Biochemist: The target is prepilin peptidase dependent protein B from Alteromonadaceae: MACALSGLLISIVASYAAKSHVALSSLQHATSLEEDMRALKSTISQQLGRAGFIEEANILSPFIALSSGHSPASNVALGERSTEPSNSCITFAYDKNKDGAISQSQGELFGFRLNNKAIEYRVNGNTCEQGGWFDLTDPETLSVTQFSANRIHKGSWGSAYEIKISLQSIIDTEVQSHESFIVEVPNDG

The starting binder is an antibody Fv: VH: EVQLVQSGAEVKKPGSSVKVSCKASGGIDEDTHISWVRQAPGQGLEWMGGILRIMDRANYAQKFQGRVTITADESTSTAYMELSSLRSEDTAVYYCARLSLRPDEGVSWGQGTLVTVSS VL: NFMLTQPHSVSESPGKTVTISCTRSSGNIGNNPVYWYQQRPGSAPTTVIYRNNNRPSGVPDRFSGSIDSSSNSASLTISGLKTEDEADYYCQSLRFSSTPNVFGGGTKLTVL

Structure prediction before any mutation:
Amino acid sequence: MACALSGLLISIVASYAAKSHVALSSLQHATSLEEDMRALKSTISQQLGRAGFIEEANILSPFIALSSGHSPASNVALGERSTEPSNSCITFAYDKNKDGAISQSQGELFGFRLNNKAIEYRVNGNTCEQGGWFDLTDPETLSVTQFSANRIHKGSWGSAYEIKISLQSIIDTEVQSHESFIVEVPNDG
Amino acid sequence: EVQLVQSGAEVKKPGSSVKVSCKASGGIDEDTHISWVRQAPGQGLEWMGGILRIMDRANYAQKFQGRVTITADESTSTAYMELSSLRSEDTAVYYCARLSLRPDEGVSWGQGTLVTVSS
Amino acid sequence: NFMLTQPHSVSESPGKTVTISCTRSSGNIGNNPVYWYQQRPGSAPTTVIYRNNNRPSGVPDRFSGSIDSSSNSASLTISGLKTEDEADYYCQSLRFSSTPNVFGGGTKLTVL
Repeated sequence: MACALSGLLISIVASYAAKSHVALSSLQHATSLEEDMRALKSTISQQLGRAGFIEEANILSPFIALSSGHSPASNVALGERSTEPSNSCITFAYDKNKDGAISQSQGELFGFRLNNKAIEYRVNGNTCEQGGWFDLTDPETLSVTQFSANRIHKGSWGSAYEIKISLQSIIDTEVQSHESFIVEVPNDG
Repeated sequence: EVQLVQSGAEVKKPGSSVKVSCKASGGIDEDTHISWVRQAPGQGLEWMGGILRIMDRANYAQKFQGRVTITADESTSTAYMELSSLRSEDTAVYYCARLSLRPDEGVSWGQGTLVTVSS
Repeated sequence: NFMLTQPHSVSESPGKTVTISCTRSSGNIGNNPVYWYQQRPGSAPTTVIYRNNNRPSGVPDRFSGSIDSSSNSASLTISGLKTEDEADYYCQSLRFSSTPNVFGGGTKLTVL
């Protein structure tokens, strides 16, 4: 009788401890995933928002300006890797070192793409199909189930893009986040 | 080649904190990742945490969560690692390691900083 | 999270070829780029392979890296072994997210 009651009590305590651990673990995964989403939103908004920027103090340096391989008519291009959905790659350029020109050799040809459930970044002008991109998300813990970019406005004062991101934790597949946000690009026009 | 120069060796008492600096000659810009890695005597390399500048986000190994803080100051091209609540098992050489996000570059390592924790 | 397992030690004669393995316990070895470091006694590590199979400037072409999906492993191969290659070698799976980066336990290479 006493051993049976002790076994029952031990089982109840163990079950409660296990359930509490699962709940805490799920909250930790959700917090980490929302932190990743917030960092992605901030990074994409900041970098894409710079597209087409050229330092005005050096614009009158035609030899530097002519070294850019990018078209001045539009700095932002949409595409995809052939194995990924349409508009899941966005490429752009800006004068990061402020020398008055956009230069591939100086790492000023940027992009974000979806590839194999990760958001990737490059600075070297590789195309949406080529390799040489860096994963900004780790596909071992985080699955990017959606990344898309659409131009929603284009005018003389700039353009705007709608970015959609969906993330799912691989460790806890019920933990997900879905965001849609606007990036204004004043130097894209 | 980028050079990483770390602060000098330190002797600390248990329960105190240490802050190790790492100055990068190539700078710490948005395309930079700085890792902190330690090596206890006779042991292998252990990743402590890192900061990815483009995401402006530090990540820490679970073992060190709550005791370690990693920061970077772009204006001085210097990264910092602060480890609090020091124990004798924290005696190790602490390295910083720098990676550029450019795909054709490797990892540069600092010379190491010996931190000795003894009473 | 996963672990990277390396042999504790390997040895081989000068002029010969050695391969150091780095086996990933779970998930796909190809999901995260693999880096290889050489560390001589009393010295900081130096990079000999980055992003699976690339050599930094100044690293001899007798150092090579590869990925084998079927064994879920990365390998560092050193051909034409020289006595100066005697060192500890570490693999690392490099990640930029909130999860920790993973080092292998290290391999001591002896050149006899």

Where do they meet?

Structural biologist: At a site with a hydrophobic patch, including Tyr121, Phe134 and Leu136, and charged residues such as Asp36, Arg50, Lys96 and Asp138. Target residues have no prefix; H: and L: mark the binder's heavy and light chains, each numbered sequentially. All structures and binding outcomes here are computed predictions, not measurements. Each step is compared with the parent, the best design so far.

Biochemist: Briefly, what does L:Arg95Leu/L:Ser97Met do to binding?

Structural biologist: It impairs predicted binding. In CDR-L3, L:Met97 gains packing against Leu136 and Thr137, but L:Leu95 cannot replace arginine's salt bridge to Asp138. The lost charge may outweigh the packing, though neither swap is isolated.

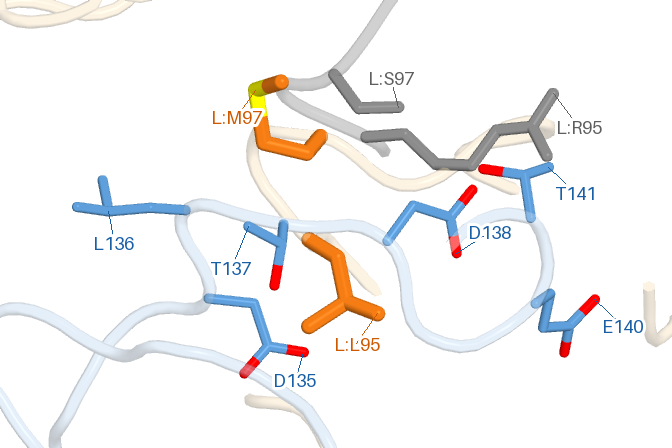
L:Arg95Leu/L:Ser97Met near Leu136, Thr137 and Asp138, with old side chains gray, new ones orange and target residues blue. Here and below, any dashes link polar atoms that lie close in one sampled model; the text counts only contacts that most of the models share.

Biochemist: Would H:Arg57Gly/L:Asn31Trp likely compromise the binder's hold?

Structural biologist: Yes, severely, in the prediction. Glycine removes the CDR-H2 salt bridges to Glu35 and Asp36 and may loosen the loop. L:Trp31 in CDR-L1 finds a new contact with Asn116, apparently too little to compensate.

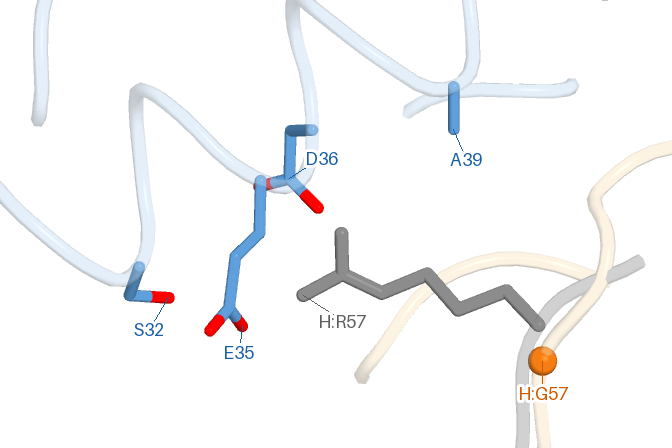
H:Arg57Gly near Glu35 and Asp36.

Biochemist: Does binding survive H:Ile54Leu intact?

Structural biologist: Yes, it is predicted to improve, and this becomes the parent. The CDR-H2 residue keeps its backbone hydrogen bond to Thr43 and its packing against Thr43, Gln47 and Tyr121, and now reaches Leu136. Branching farther from the backbone probably fits this surface better.

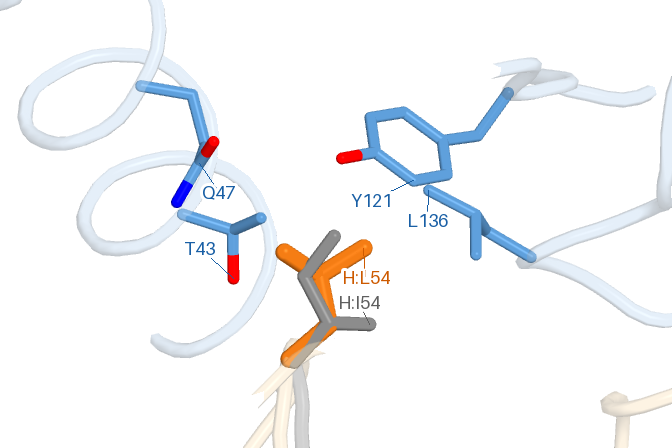
H:Ile54Leu among Thr43, Gln47, Tyr121 and Leu136.

Biochemist: Does H:Glu30Tyr/H:Met55Ile/H:Arg57Asn retain less affinity than the parent?

Structural biologist: Yes, far less predicted affinity. In the parent, H:Glu30 of CDR-H1 bonds with Gln47, Arg50 and Lys96, H:Met55 lies against Ala39, Leu40 and Thr43, and H:Arg57 pairs with Glu35 and Asp36. The variant cannot be placed reliably, so its contacts are unknown; losing both charges is a plausible cause.

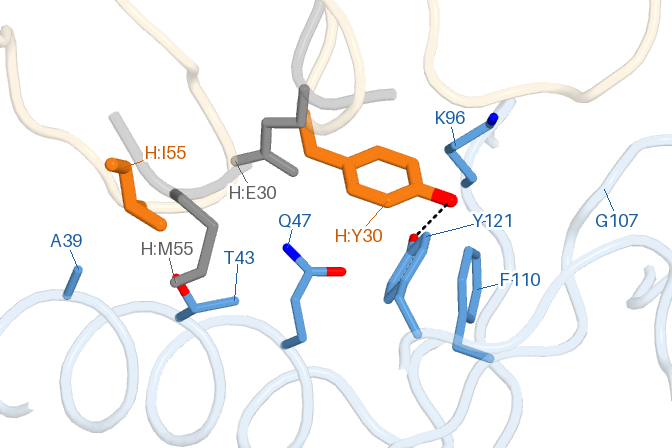
H:Glu30Tyr/H:Met55Ile with Ala39, Thr43, Gln47 and Lys96.

Biochemist: Can you tell me whether H:Asp31Asn/L:Phe96Ile/L:Pro100Asn improves or worsens binding?

Structural biologist: It improves modelled binding, and all three swaps carry forward. In CDR-H1, H:Asn31 gives up a salt bridge to Lys96 but keeps the hydrogen bond to Tyr121 and adds packing there. In CDR-L3, L:Ile96 meets Phe134 as phenylalanine did, and position 100 makes no lasting contact either way. Elsewhere, L:Arg95 gains a salt bridge to Asp135. No single swap can take the credit.

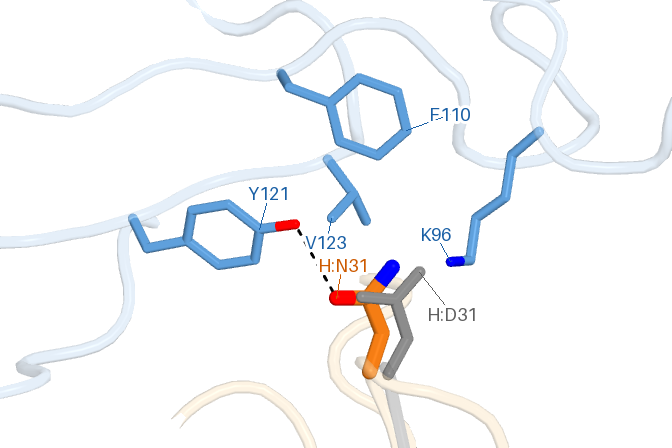
H:Asp31Asn near Lys96 and Tyr121.

Biochemist: Following H:Arg102Leu/L:Arg95Lys, how does the binder compare with the parent?

Structural biologist: It is expected to bind comparably, so the parent stays. Leucine in CDR-H3 loses the hydrogen bond to the Gln106 backbone, while L:Lys95 preserves the salt bridges to Asp135 and Asp138. New hydrogen bonds from L:Asn31 and L:Ser97 may offset any loss.

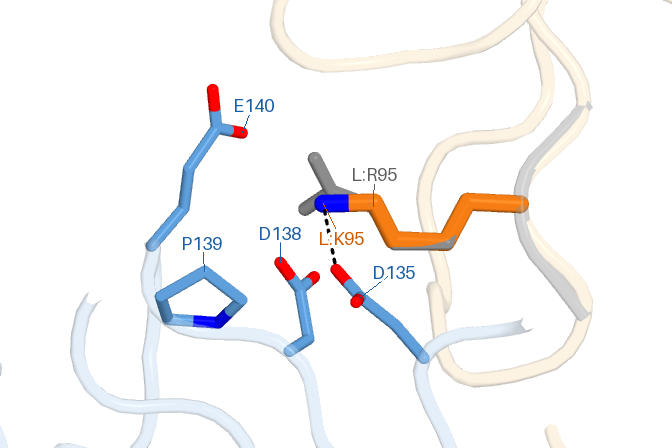
L:Arg95Lys near Asp135 and Asp138.

Biochemist: Briefly, H:Arg53Pro/L:Asn32Arg and binding?

Structural biologist: A predicted improvement, giving a new parent. In CDR-L1, L:Asn32 only grazes Glu140, whereas arginine forms a salt bridge with it, and L:Arg95 now does too. Position 53 in CDR-H2 has no stable contact before or after. Positive charge plausibly suits this acidic loop, though proline could also help by stiffening CDR-H2.

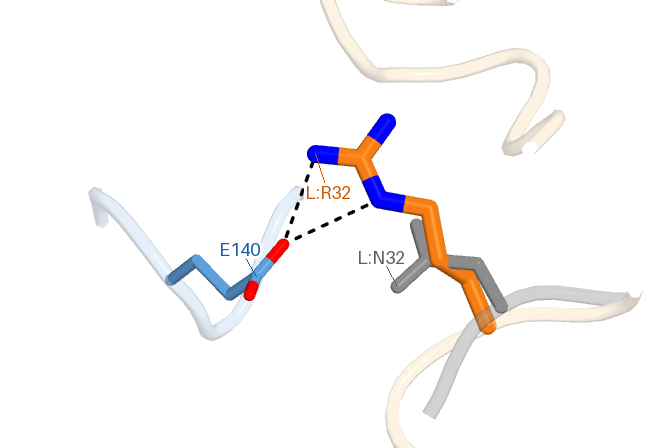
L:Asn32Arg beside Glu140.

Biochemist: Would H:Arg102Lys compromise the hold?

Structural biologist: Unlikely; the computed hold stays about the same, and the parent is kept. Lysine still rests against Gln106 without arginine's hydrogen bond to its backbone, suggesting that bond is dispensable.

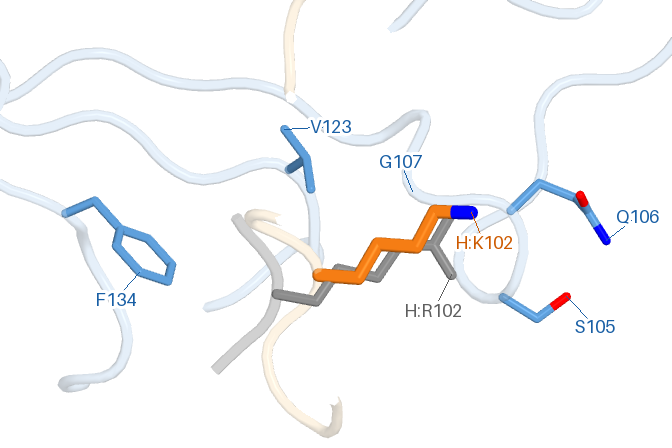
H:Arg102Lys near Gln106 and Gly107.

Biochemist: Does binding survive L:Ile96Tyr intact?

Structural biologist: No, it weakens sharply in the prediction. Tyrosine still meets Phe134, but other contacts go, including H:Leu54 with Leu136. Since phenylalanine served here earlier, the added hydroxyl may be the difficulty, or a ring may fit this parent poorly.

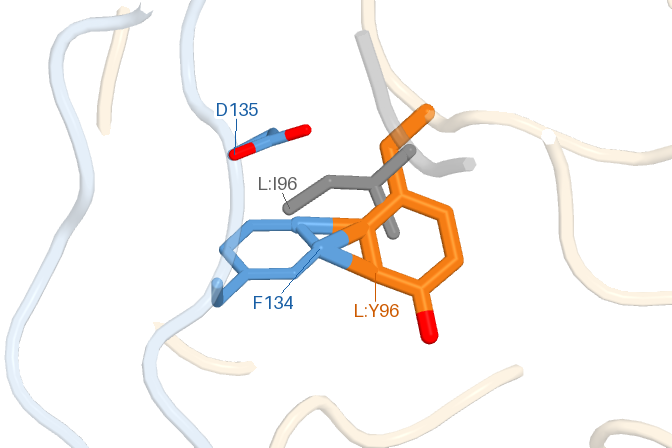
L:Ile96Tyr beside Phe134 and Asp135.

Biochemist: Does H:Arg102Glu/L:Arg32Leu/L:Thr99Val retain less affinity than the parent?

Structural biologist: Yes, much less, as modelled. L:Leu32 loses the Glu140 salt bridge, H:Glu102 moves from Gln106 to Gly107 and Val123, and L:Val99 in CDR-L3 gains only a glancing contact with Asp138. Removing two positive charges and adding a negative one may suit this largely acidic site badly.

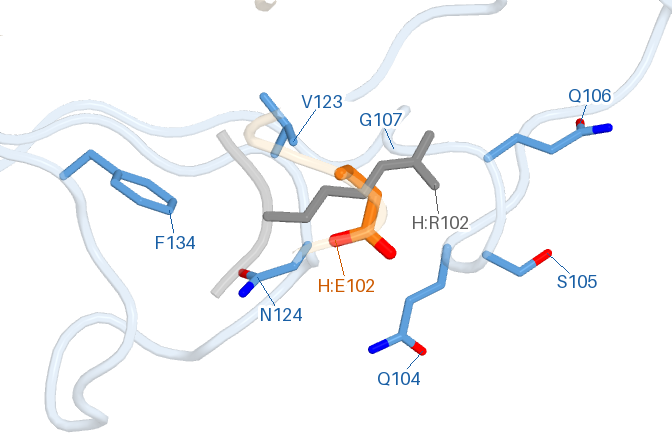
H:Arg102Glu near Gln106, Gly107 and Val123.

Biochemist: Does H:His33Phe improve or worsen binding?

Structural biologist: Neither; the prediction looks neutral, and the swap is not kept. Neither ring at this CDR-H1 position makes a lasting target contact, which probably explains the indifference.

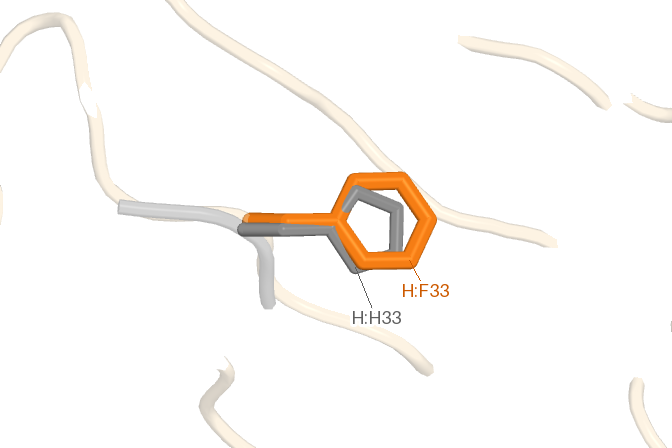
H:His33Phe, with no target residue close enough to show.

Biochemist: Following L:Arg51Ile/L:Ile96Lys, how does the binder compare?

Structural biologist: It is predicted to bind far worse than the parent. L:Ile51 in CDR-L2 loses arginine's faint contacts with Gly132, Trp133 and Phe134. L:Lys96 stays against Phe134 but brings a charge to a hydrophobic contact, and heavy-chain packing on Tyr121 and Leu136 thins. Either swap could contribute.

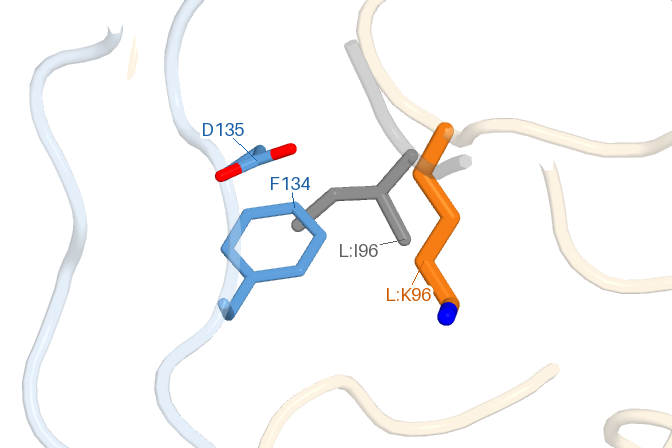
L:Ile96Lys beside Phe134 and Asp135.

Biochemist: Briefly, what about L:Ile96Asn?

Structural biologist: It greatly impairs predicted binding. Asparagine keeps contact with Phe134, but its small polar amide is probably a poor substitute for isoleucine's hydrocarbon. Farther away, H:Glu30 loses its bonds to Gln47 and Arg50.

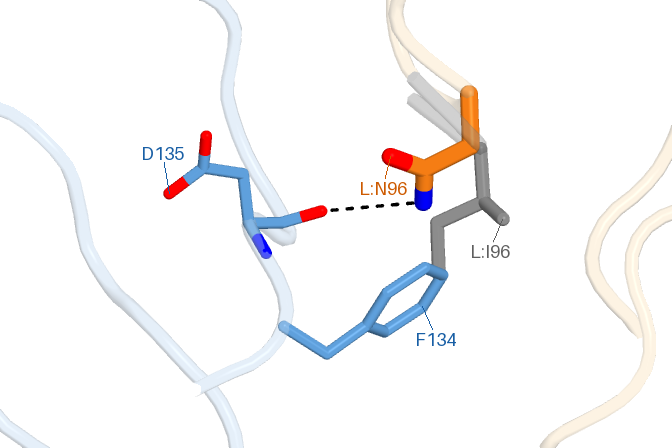
L:Ile96Asn beside Phe134 and Asp135.

Biochemist: Would H:Asn31Phe/L:Arg95Tyr likely compromise the hold?

Structural biologist: Yes, the modelled hold weakens. H:Phe31 extends its packing to Lys96 and Phe110 but loses the hydrogen bond to Tyr121. L:Tyr95 still lies along the acidic loop, without the salt bridges to Asp135, Asp138 and Glu140. Extra packing seems not to repay those polar interactions.

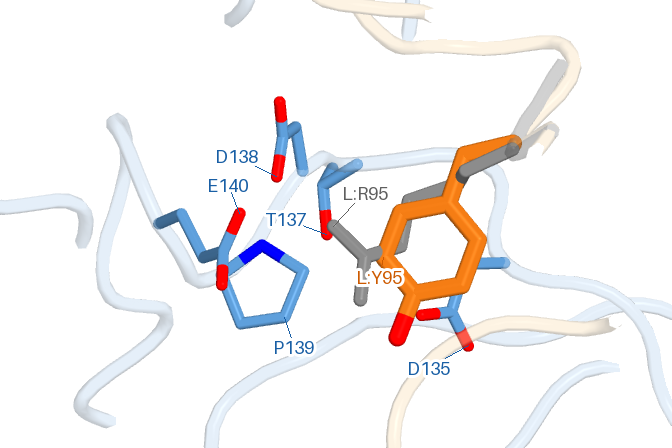
L:Arg95Tyr near Asp135, Asp138 and Glu140.

Biochemist: Does binding survive H:Leu101Gly intact?

Structural biologist: No, it is expected to weaken. This CDR-H3 leucine sits against Tyr121 and Phe134, whereas glycine only brushes Val123, Asn124 and Phe134. Removing the side chain probably leaves those aromatic rings less covered and the loop more mobile.

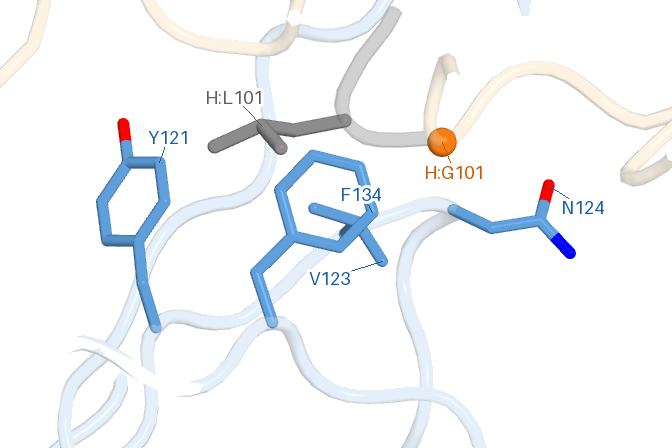
H:Leu101Gly near Tyr121 and Phe134.

Biochemist: Does H:Leu54Gln/L:Arg32Thr retain less affinity than the parent?

Structural biologist: Yes, far less, by prediction. H:Gln54 leaves leucine's place among Thr43, Gln47, Tyr121 and Leu136 to hydrogen-bond with Lys96. L:Thr32 reduces the Glu140 salt bridge to a hydrogen bond. Both changes could be costly, and their shares cannot be separated.

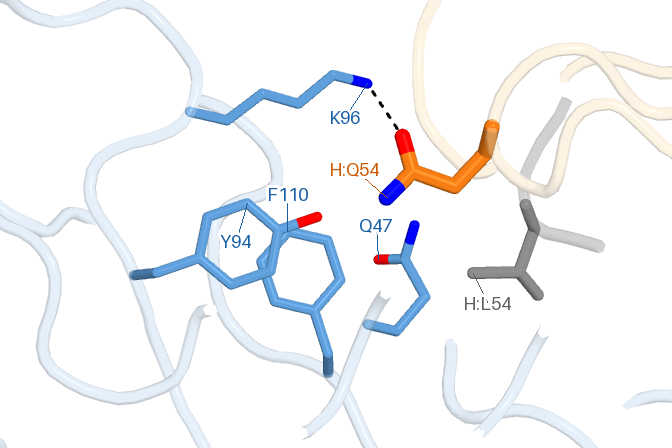
H:Leu54Gln near Gln47 and Lys96, with the old binder overlaid on the new pose.

Biochemist: Can you tell me whether H:Arg57Tyr improves or worsens binding?

Structural biologist: It greatly worsens computed binding. Tyrosine trades the Asp36 salt bridge for packing against Ala39, Leu40, Thr43 and Leu136, plus a hydrogen bond to the Leu136 backbone. The binder shifts, and H:Glu30 loses its bonds to Gln47 and Arg50. This suggests that arginine helps set the binder's orientation.

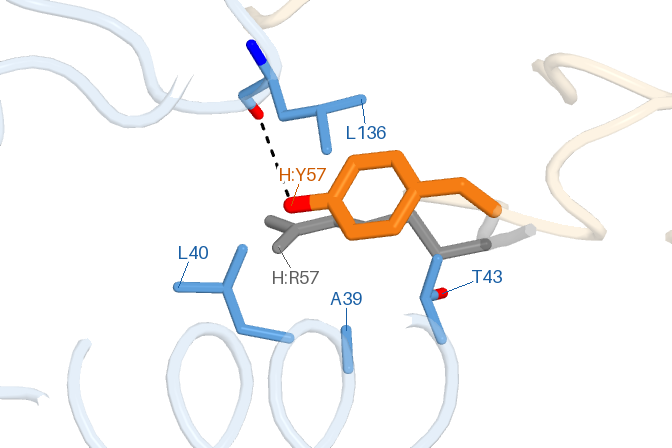
H:Arg57Tyr near Ala39, Leu40, Thr43 and Leu136, with the old binder overlaid on the new pose.

Biochemist: Which design comes out best overall?

Structural biologist: The one carrying H:Asp31Asn/H:Arg53Pro/H:Ile54Leu and L:Asn32Arg/L:Phe96Ile/L:Pro100Asn. It is predicted to bind far better than the start, with a confidently modelled interface.

Its sequence is: VH: EVQLVQSGAEVKKPGSSVKVSCKASGGIDENTHISWVRQAPGQGLEWMGGILPLMDRANYAQKFQGRVTITADESTSTAYMELSSLRSEDTAVYYCARLSLRPDEGVSWGQGTLVTVSS VL: NFMLTQPHSVSESPGKTVTISCTRSSGNIGNRPVYWYQQRPGSAPTTVIYRNNNRPSGVPDRFSGSIDSSSNSASLTISGLKTEDEADYYCQSLRISSTNNVFGGGTKLTVL

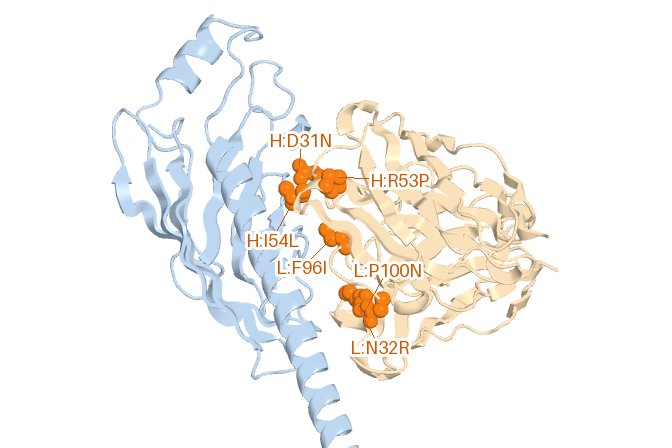
The final complex, with the target pale blue, the binder pale orange and side chains that differ from the start as orange spheres.

Biochemist: So what does this target want from a binder?

Structural biologist: The predictions favor nonpolar side chains on its hydrophobic patch: H:Leu54 reaching Tyr121 and Leu136, H:Leu101 against Tyr121 and Phe134, and L:Ile96 on Phe134. H:Met55 adds packing along the helix, though it is never changed alone.

Around that patch they favor complementary charges: H:Arg57 for Asp36, and L:Arg32 with a positive residue at L:95 for the loop bearing Asp135, Asp138 and Glu140. H:Glu30 pairs with Arg50 and Lys96, and H:Asn31 hydrogen-bonds to Tyr121. Among these polar positions, only H:Arg57 is supported by a single swap.

There is some freedom at H:33, which accepts phenylalanine, and H:102, which accepts lysine. The predictions argue against polar or charged groups at L:96, stripping the side chain from H:101, and trading the salt bridges of H:Arg57 or L:Arg95 for more packing.